# Refining a nanobody against ribosomal protein uL5

The nanobody covered a helical surface on large ribosomal subunit protein uL5 from Planctomycetota, where segments from near both ends of the chain lie together, and extended onto the C-terminal tail. This surface mixes hydrophobic side chains with acidic and basic ones.

Target sequence: MEKTTKPRLRKIYDEQVRSRLKNDFNLGNVMQIPRLKKITVNMGLGVEAKDKRHLAAHTDELSKITSQKPMLQHARKSAATFKLRQGDPVGLKVTLRGERMWYFLDKLVNVAIPRIRDFNGIKPGFDRRGNFTFGLTDQTIFPEVKIDKVTRQQGMDVCLTISGGSDDLSRAMLEGLGFPLKRKAQAKGKA

Starting nanobody: QVQLVESGGGSVQAGGSLRLSCAASGVTLSTFRIGWFRQAPGKQREFVAAINFLGNRAYYADSVKGRFTITRDNAKNTMYLQMDSLKPEDTAVYYCNAEYVASDNPEYDYWGQGTQVTVSS

Co-folded model of the target and the binder:
């Protein structure tokens, strides 16, 4: 019995996606080939983070979703309009690398996103450096979150940090990994 | 210059099979996400199936899952839609589509002219 196994999507990247990107797009410099570096998941709780029950509940949810303990985020500046002071808890963050990153991506793409009702693909959110960010509105798309124990619907932002510096190549990498980007064409053409 | 040409359409009785082909000229499909759409009379065009540029992930509309299979043959610059267990509701004009994976620019998105599929009961 092997003591370790590669995550499925890492194997697909290593065996298929990387070589196809290099060859099909004529990438002579290895630094041009996009590589998934980390995934960052953020829950912006705002003033709800001051409620210890809500904070504990969302900490538990995110911990189960990512299999990693979230880091508590604090306000950088006071915001009287939102009743926030510098240092107040405002959110939760998890940074995923290595195998946990690949397992989370596989769950996201193949388990959670398919549970989104009326899903039309994820709109591209590239940052001109090849990184991709998108939002999820409902944590219950993850099977680890039990619907009967949910006190509040809580969204999260997912950021994929990708090397190579090119939005276009990062898009191609994500397509090869099965990431469901929204199609540019819907119902076009002559009929 | 760039053309996608569908073929393999026709008439068939319910329960039958057809295999659609989409051949490309003037462009190499290997870096394209490719798919099939259909439009029945009086209805909007709807998604049927797509396959990513690697050929390792296919997507299907719920109405065709288990009955249709999309494949690609990059060496022949051609994609295929195998349609089994056809129903009268599958009657439509079928269009192939190719979207370049490394750009949002719609100038790199191509459509075929369509092929008619008619399924009689």
């Amino acid at each position: 019995m092997e003591k370790t196994t590669k995550p499925r999507l890492r194997k697909i990247y290593d065996e298929q996606v990387r070589s196809r990107l290099k060859n099909d797009f004529n990438l002579g410099n290895v630094m041009q080939i996009p590589r998934l570096k980390k995934i960052t998941v953020n829950m912006g709780l705002g003033v709800e983070a001051k409620d210890k029950r809500h904070l504990a509940a969302h900490t538990d949810e995110l911990s189960k979703i990512t299999s990693q303990k979230p880091m508590l985020q604090h306000a950088r500046k006071s915001a009287a309009t939102f009743k926030l002071r510098q240092g107040d808890p405002v959110g939760l963050k998890v940074t995923l690398r290595g195998e946990r990153m690949w397992y989370f991506l596989d769950k996201l793409v193949n388990v959670a996103i398919p549970r989104i009702r009326d899903f039309n693909g994820i709109k591209p959110g590239f940052d001109r450096r090849g990184n991709f960010t998108f939002g999820l509105t409902d944590q219950t798309i993850f099977p680890e979150v039990k619907i009967d124990k949910v006190t509040r619907q809580q969204g999260m932002d997912v950021c994929l940090t990708i090397s190579g510096g090119s939005d276009d190549l990062s898009r191609a990498m994500l397509e090869g990994l099965g990431f469901p980007l929204k199609r540019k064409a819907q119902a076009k053409g002559k009929a | 210059q760039v053309q996608l040409v569908e073929s393999g359409g026709g008439s068939v009785q319910a329960g039958g099979s057809l295999r659609l082909s989409c051949a490309a000229s003037g462009v190499t499909l290997s870096t394209f996400r490719i798919g099939w759409f259909r439009q029945a009379p009086g209805k909007q065009r709807e998604f049927v199936a797509a396959i990513n540029f690697l050929g390792n992930r296919a997507y299907y509309a719920d109405s065709v899952k288990g009955r249709f299979t999309i494949t690609r043959d990059n060496a022949k610059n051609t994609m295929y839609l195998q349609m089994d267990s056809l129903k009268p509701e599958d009657t439509a004009v079928y269009y192939c589509n190719a979207e370049y994976v490394a750009s949002d620019n719609p100038e790199y998105d191509y459509w075929g002219q369509g092929t008619q599929v008619t399924v009689s009961s």

All structures and binding outcomes here came from a structure prediction model, and none was measured. Residues are numbered sequentially along each chain, without an antibody numbering scheme. Each mutant was made from the running best, initially the starting nanobody, and compared with it.

## 1. L54F

Binder L54, in CDR2, lay against target V17, R20 and G176. With phenylalanine there, predicted affinity held about level, and leucine was kept. The ring touched the same residues, suggesting that its extra bulk added little.

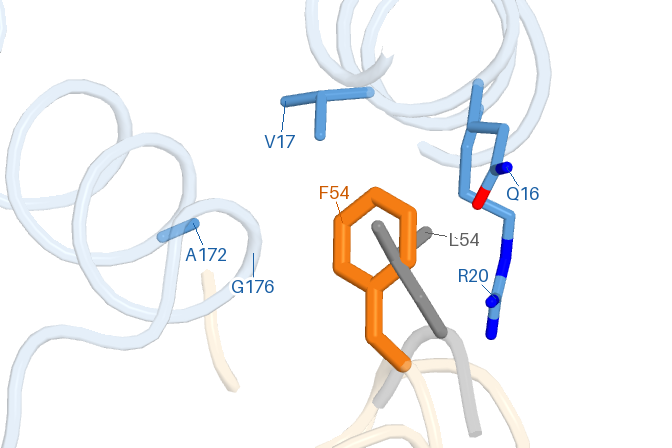
L54F beside target V17, R20 and G176, with the old side chain in gray, the new one in orange and target residues in blue. These views use one predicted model apiece and draw its polar contacts as dashes; the text follows the consensus of the predictions, so the two can differ.

## 2. S30P and S103G

Both serines formed hydrogen bonds through their backbones, S30 in CDR1 to target R20 and S103 in CDR3 to target K184. Predicted affinity fell sharply. The complex could not be modelled reliably, so no contacts explain the loss. Proline restricts a backbone and glycine loosens it, and either might have disturbed its loop.

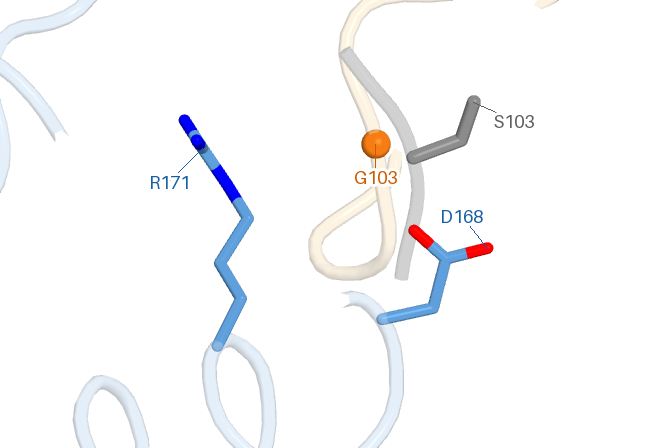
S103G near target D168 and R171.

## 3. S103P and D104E

These replacements changed S103, with its backbone bond to target K184, and neighbouring D104, which formed a salt bridge with target R171. The result was a large fall in predicted affinity, with no dependable placement of the binder. Glutamate preserves the charge, so its extra length or the rigidity of proline may have been responsible.

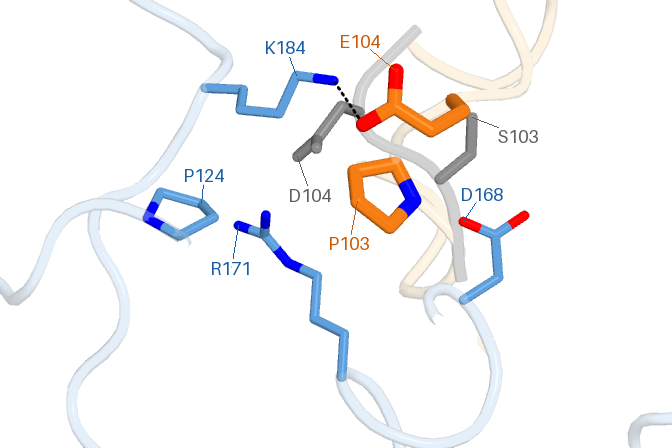
S103P and D104E with target P124, D168, R171 and K184.

## 4. N56H and V101W

In CDR2, N56 hydrogen-bonded to target Q16, while V101 in CDR3 rested on target A172 and E175. Predicted affinity dropped steeply, and the binding geometry was uncertain. Tryptophan may be too large to sit so close to the helix, although the histidine could also have contributed.

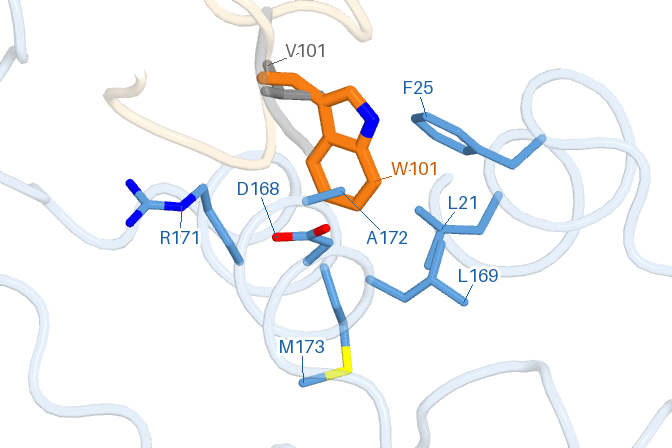
V101W laid onto the earlier design's pose, near target L21, F25, R171 and A172.

## 5. F53L and D104W

F53 in CDR2 touched target R20, A172, E175 and G176, and binder D104 paired with target R171. This mutant fell far below the running best in predicted affinity. It gave no trustworthy complex to inspect, but reduced packing at 53 and a bulky ring at 104 were both plausible causes.

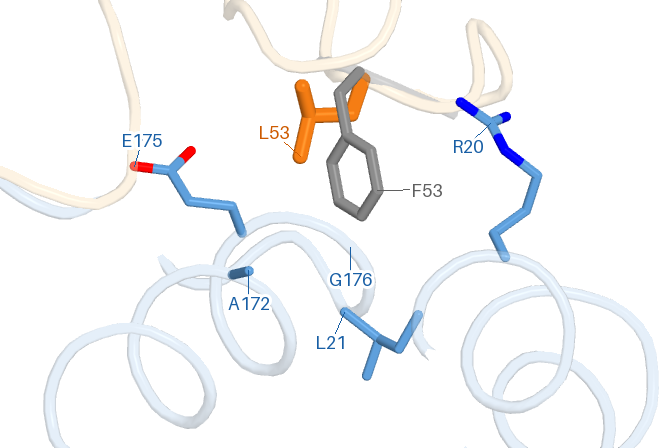
F53L laid onto the earlier design's pose, among target R20, L21, A172, E175 and G176.

## 6. I34L and F53W

I34 in CDR1 had no consistent target contact, whereas F53 lay between target R20 and the helix carrying A172 and E175. Predicted affinity rose, and this mutant became the running best.

W53 reached target L21, D24 and F25 as well as R20, A172 and E175, and it hydrogen-bonded to the A172 backbone. Binder L34 only grazed target R183, and binder Y59 lost its bond to the backbone of target G178. The indole, with its broad face and NH donor, probably explains the gain, though neither replacement was tested alone.

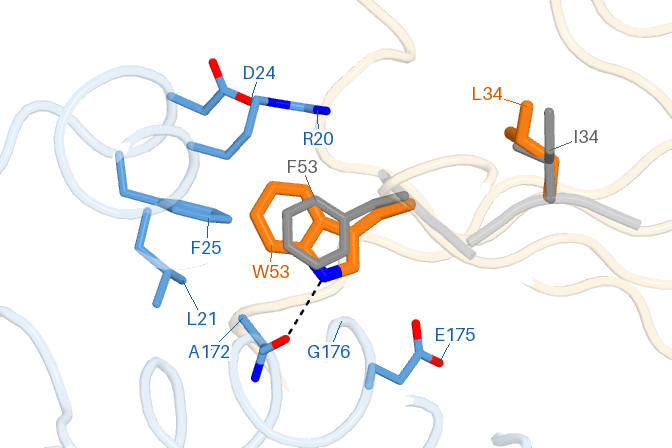
F53W and I34L, with target R20, L21, D24, F25, A172 and E175.

## 7. S103T

Threonine added a methyl group to binder S103, whose backbone bonded to target K184. Predicted affinity fell. T103 made only glancing contact with target D168, R171 and K184. Binder A102 also lost its packing against target F25, and binder D109 its salt bridge to K184, so the branched side chain may have displaced CDR3.

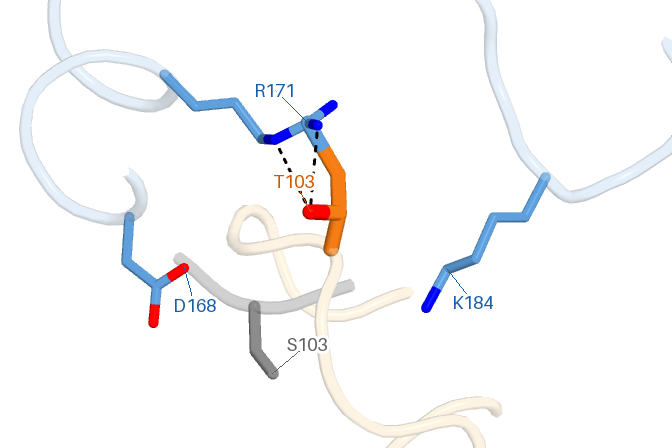
S103T beside target D168, R171 and K184.

## 8. T31E and P106F

T31 in CDR1 sat against target D24 and F25, and P106 in CDR3 against target K188. The pair brought a steep fall in predicted affinity, and no reliable binding mode emerged. Glutamate might have been repelled by D24, or removing the proline might have reshaped CDR3.

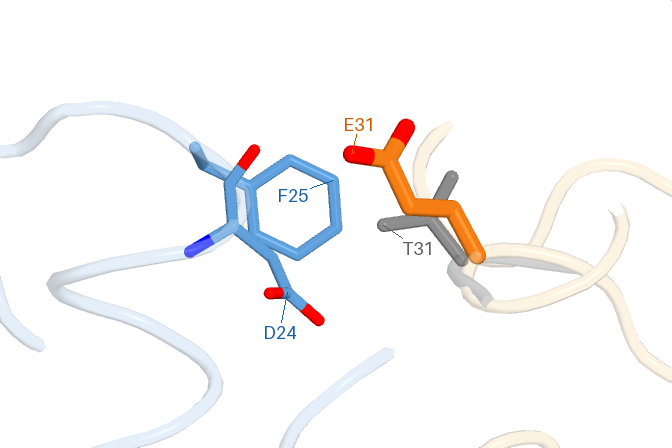
T31E beside target D24 and F25.

## 9. T31R

The same threonine, against target D24 and F25, was replaced by arginine. Predicted affinity rose markedly, and R31 was carried forward.

Arginine packed on the same residues, while binder Y100 gained a backbone hydrogen bond to target K184. The gain came despite binder R57 approaching the like-charged target R8. A long, positive side chain plausibly suits the acidic D24 and aromatic F25, although no salt bridge was seen there.

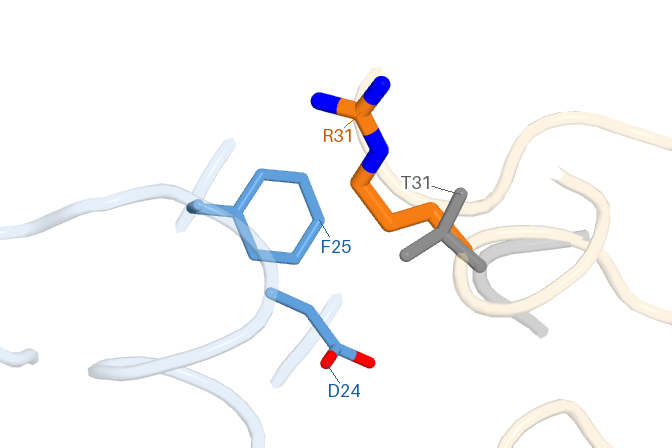
T31R beside target D24 and F25.

## 10. R31T and D109L

This mutant returned R31, on target D24 and F25, to threonine and replaced D109 in CDR3, the salt-bridge partner of target K184. Predicted affinity declined. T31 still touched D24 and F25, but L109 lay on target A185, and binder Y100 lost its bond to K184. Given mutant 9, giving up arginine could explain the fall, leaving the effect of leucine unclear.

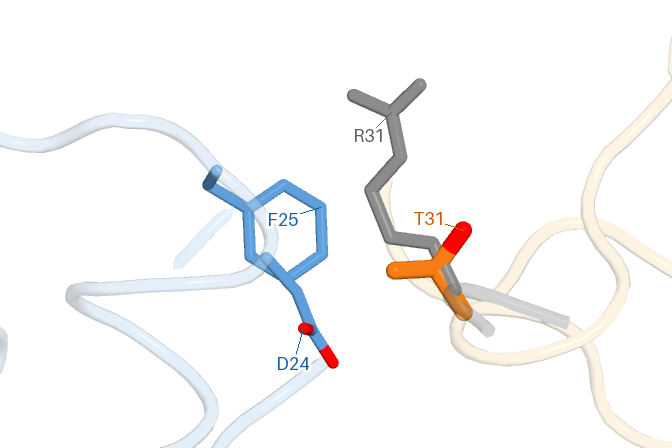
R31T beside target D24 and F25.

## 11. D104Y

Binder D104 packed against target P124 and R171 and formed a salt bridge with the latter. Tyrosine sent predicted affinity sharply down. The ring lay on target K184 instead, and binder D109 lost its packing and salt bridge with that lysine. A large aromatic residue apparently fitted poorly beside R171 and disturbed the contacts with the tail.

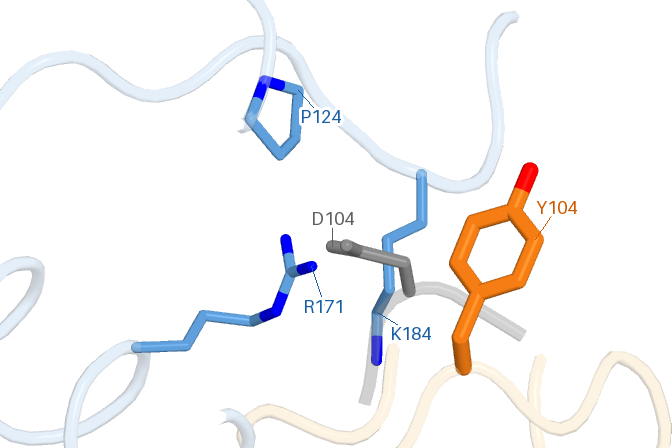
D104Y with target P124, R171 and K184.

## 12. N52Y and D109E

N52 in CDR2 only brushed target E175 and G176, while binder D109 paired with target K184. Predicted affinity fell a long way. The binder shifted, with Y52 against target E175 and P180 and E109 scarcely reaching target A185 and K188. Binder W53 lost contact with target D24, and N56 its bond to target Q16. Making room for tyrosine may have forced the shift, but its effect could not be separated from that of glutamate.

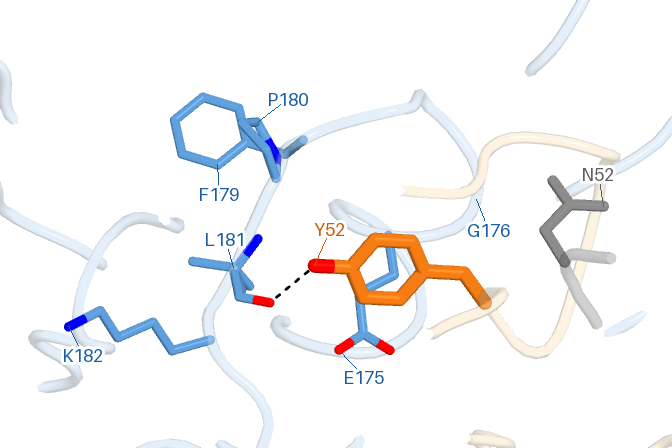
N52Y near target E175, G176 and P180.

## 13. S30D and Y59F

The backbone of S30 bonded to target R20, and Y59 in CDR2 touched target A191. A large drop in predicted affinity followed. D30 kept the backbone bond but placed its negative charge near target D24, and F59 skimmed target G178. Binder W53 lost a backbone bond to R20. Charge repulsion was a likely contributor, though the missing tyrosine hydroxyl may also have mattered.

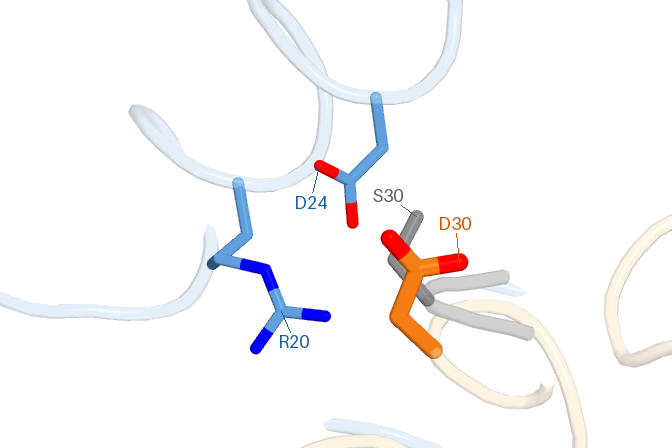
S30D beside target R20 and D24.

## 14. L54I and D104Q

L54 lay on target V17, R20 and G176, and D104 held its salt bridge to target R171. Predicted affinity rose, and both replacements entered the running best.

I54 kept the leucine's contacts and added packing on target Q16 and a backbone bond to R20. Q104 stayed against target P124 and R171 without the salt bridge, and framework R45 gained a bond to the backbone of target Q186. Isoleucine may fit the helix better, and fit may matter more than charge at 104, but neither replacement could be credited alone.

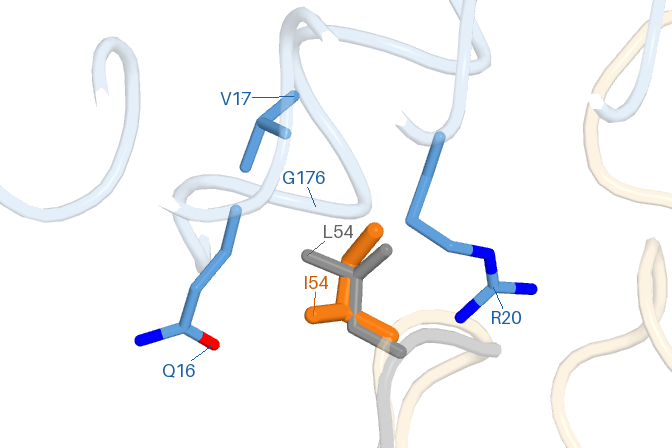
L54I with target Q16, V17, R20 and G176.

## 15. R31L and Y59I

R31 now hydrogen-bonded to the backbone of target D24 besides packing on D24 and F25, while Y59 lightly touched target G178. Predicted affinity fell heavily. L31 kept the packing without the bond, and I59 made no stable contact. Binder E99 also lost its salt bridge to target R183. Hydrophobic contact alone may be insufficient at 31, although the change at 59 clouds that inference.

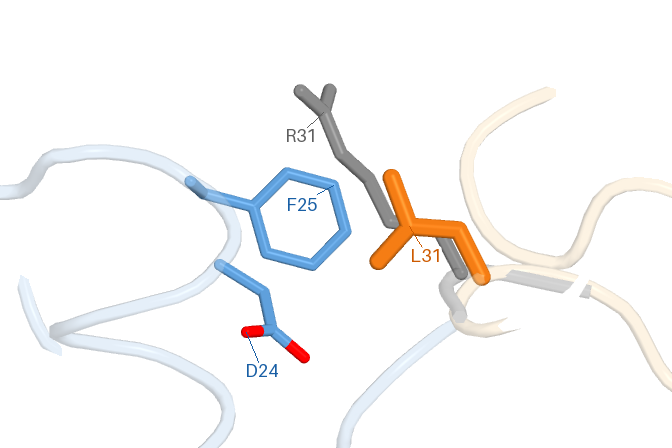
R31L beside target D24 and F25.

## 16. V101Q

Binder V101 rested on target A172 and E175, with its backbone bonded to target R171 and A172. Glutamine lowered predicted affinity greatly. It retained the packing partners but lost those backbone bonds. A compact side chain probably lets CDR3 lie close to the helix, which would also fit the result with tryptophan in mutant 4.

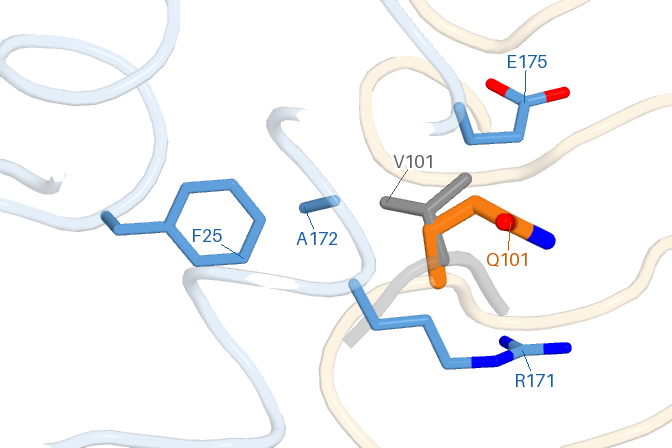
V101Q with target F25, R171, A172 and E175.

## 17. N52H and E99F

N52 made slight contact with target E175 and G176. E99 in CDR3 formed salt bridges with target R171 and R183 and bonded to the K184 backbone. Predicted affinity plunged, and the binder moved on the surface.

H52 bonded to the backbones of target E175 and G178, while F99 merely packed on R183. Losing an acid between the target's arginines seems costly, though both mutants that enlarged residue 52 shifted the binder.

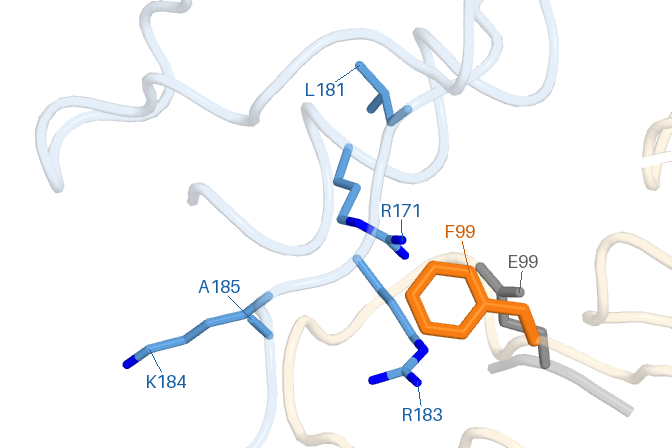
E99F near target R171, R183 and K184.

## 18. Y59F and D109E

Y59 grazed target G178, and D109 formed its salt bridge with target K184. Both replacements were conservative, yet predicted affinity fell sharply. F59 still grazed G178, while E109 touched K184 without a salt bridge, and binder Y100 lost its backbone bond to that lysine. The shorter aspartate may position the charge better, but a cost from Y59F could not be excluded.

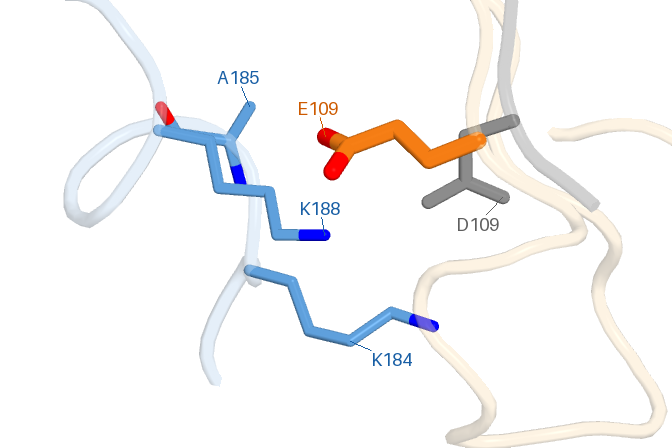
D109E with target K184, A185 and K188.

## The best design and what the target favors

Mutant 14 was the best overall, carrying T31R, I34L, F53W, L54I and D104Q. Its predicted affinity was far above that of the starting nanobody, and its interface was modelled with confidence.

Final sequence: QVQLVESGGGSVQAGGSLRLSCAASGVTLSRFRLGWFRQAPGKQREFVAAINWIGNRAYYADSVKGRFTITRDNAKNTMYLQMDSLKPEDTAVYYCNAEYVASQNPEYDYWGQGTQVTVSS

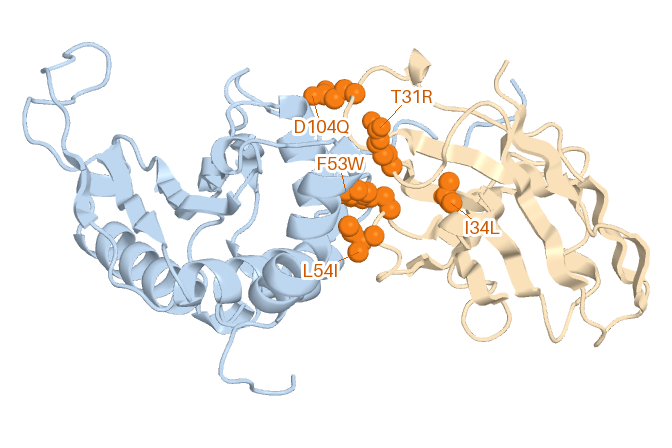
The final complex, with the target in pale blue, the binder in pale orange and side chains that differ from the start as orange spheres.

On the helices, the predictions favor a long, positive arginine at binder position 31, against target D24 and F25, and a compact valine at 101, against target A172. They also favor a broad tryptophan spanning the helices at 53 and a hydrophobic residue such as isoleucine at 54, though each arrived with a second replacement.

Along the target's basic R171, R183 and K184, the favored binder keeps glutamate at 99, aspartate at 109 and a small serine at 103, with a modest polar side chain such as glutamine at 104. Support for the two acids comes from their contacts and from paired replacements.

The clearest things to avoid are glutamine at 101, threonine at 103 and an aromatic ring at 104. Less directly, the predictions also argue against acids at 30 or 31 near target D24, larger residues at 52, replacing binder Y59, and putting proline or glycine where the binder's serine backbones bond to the target.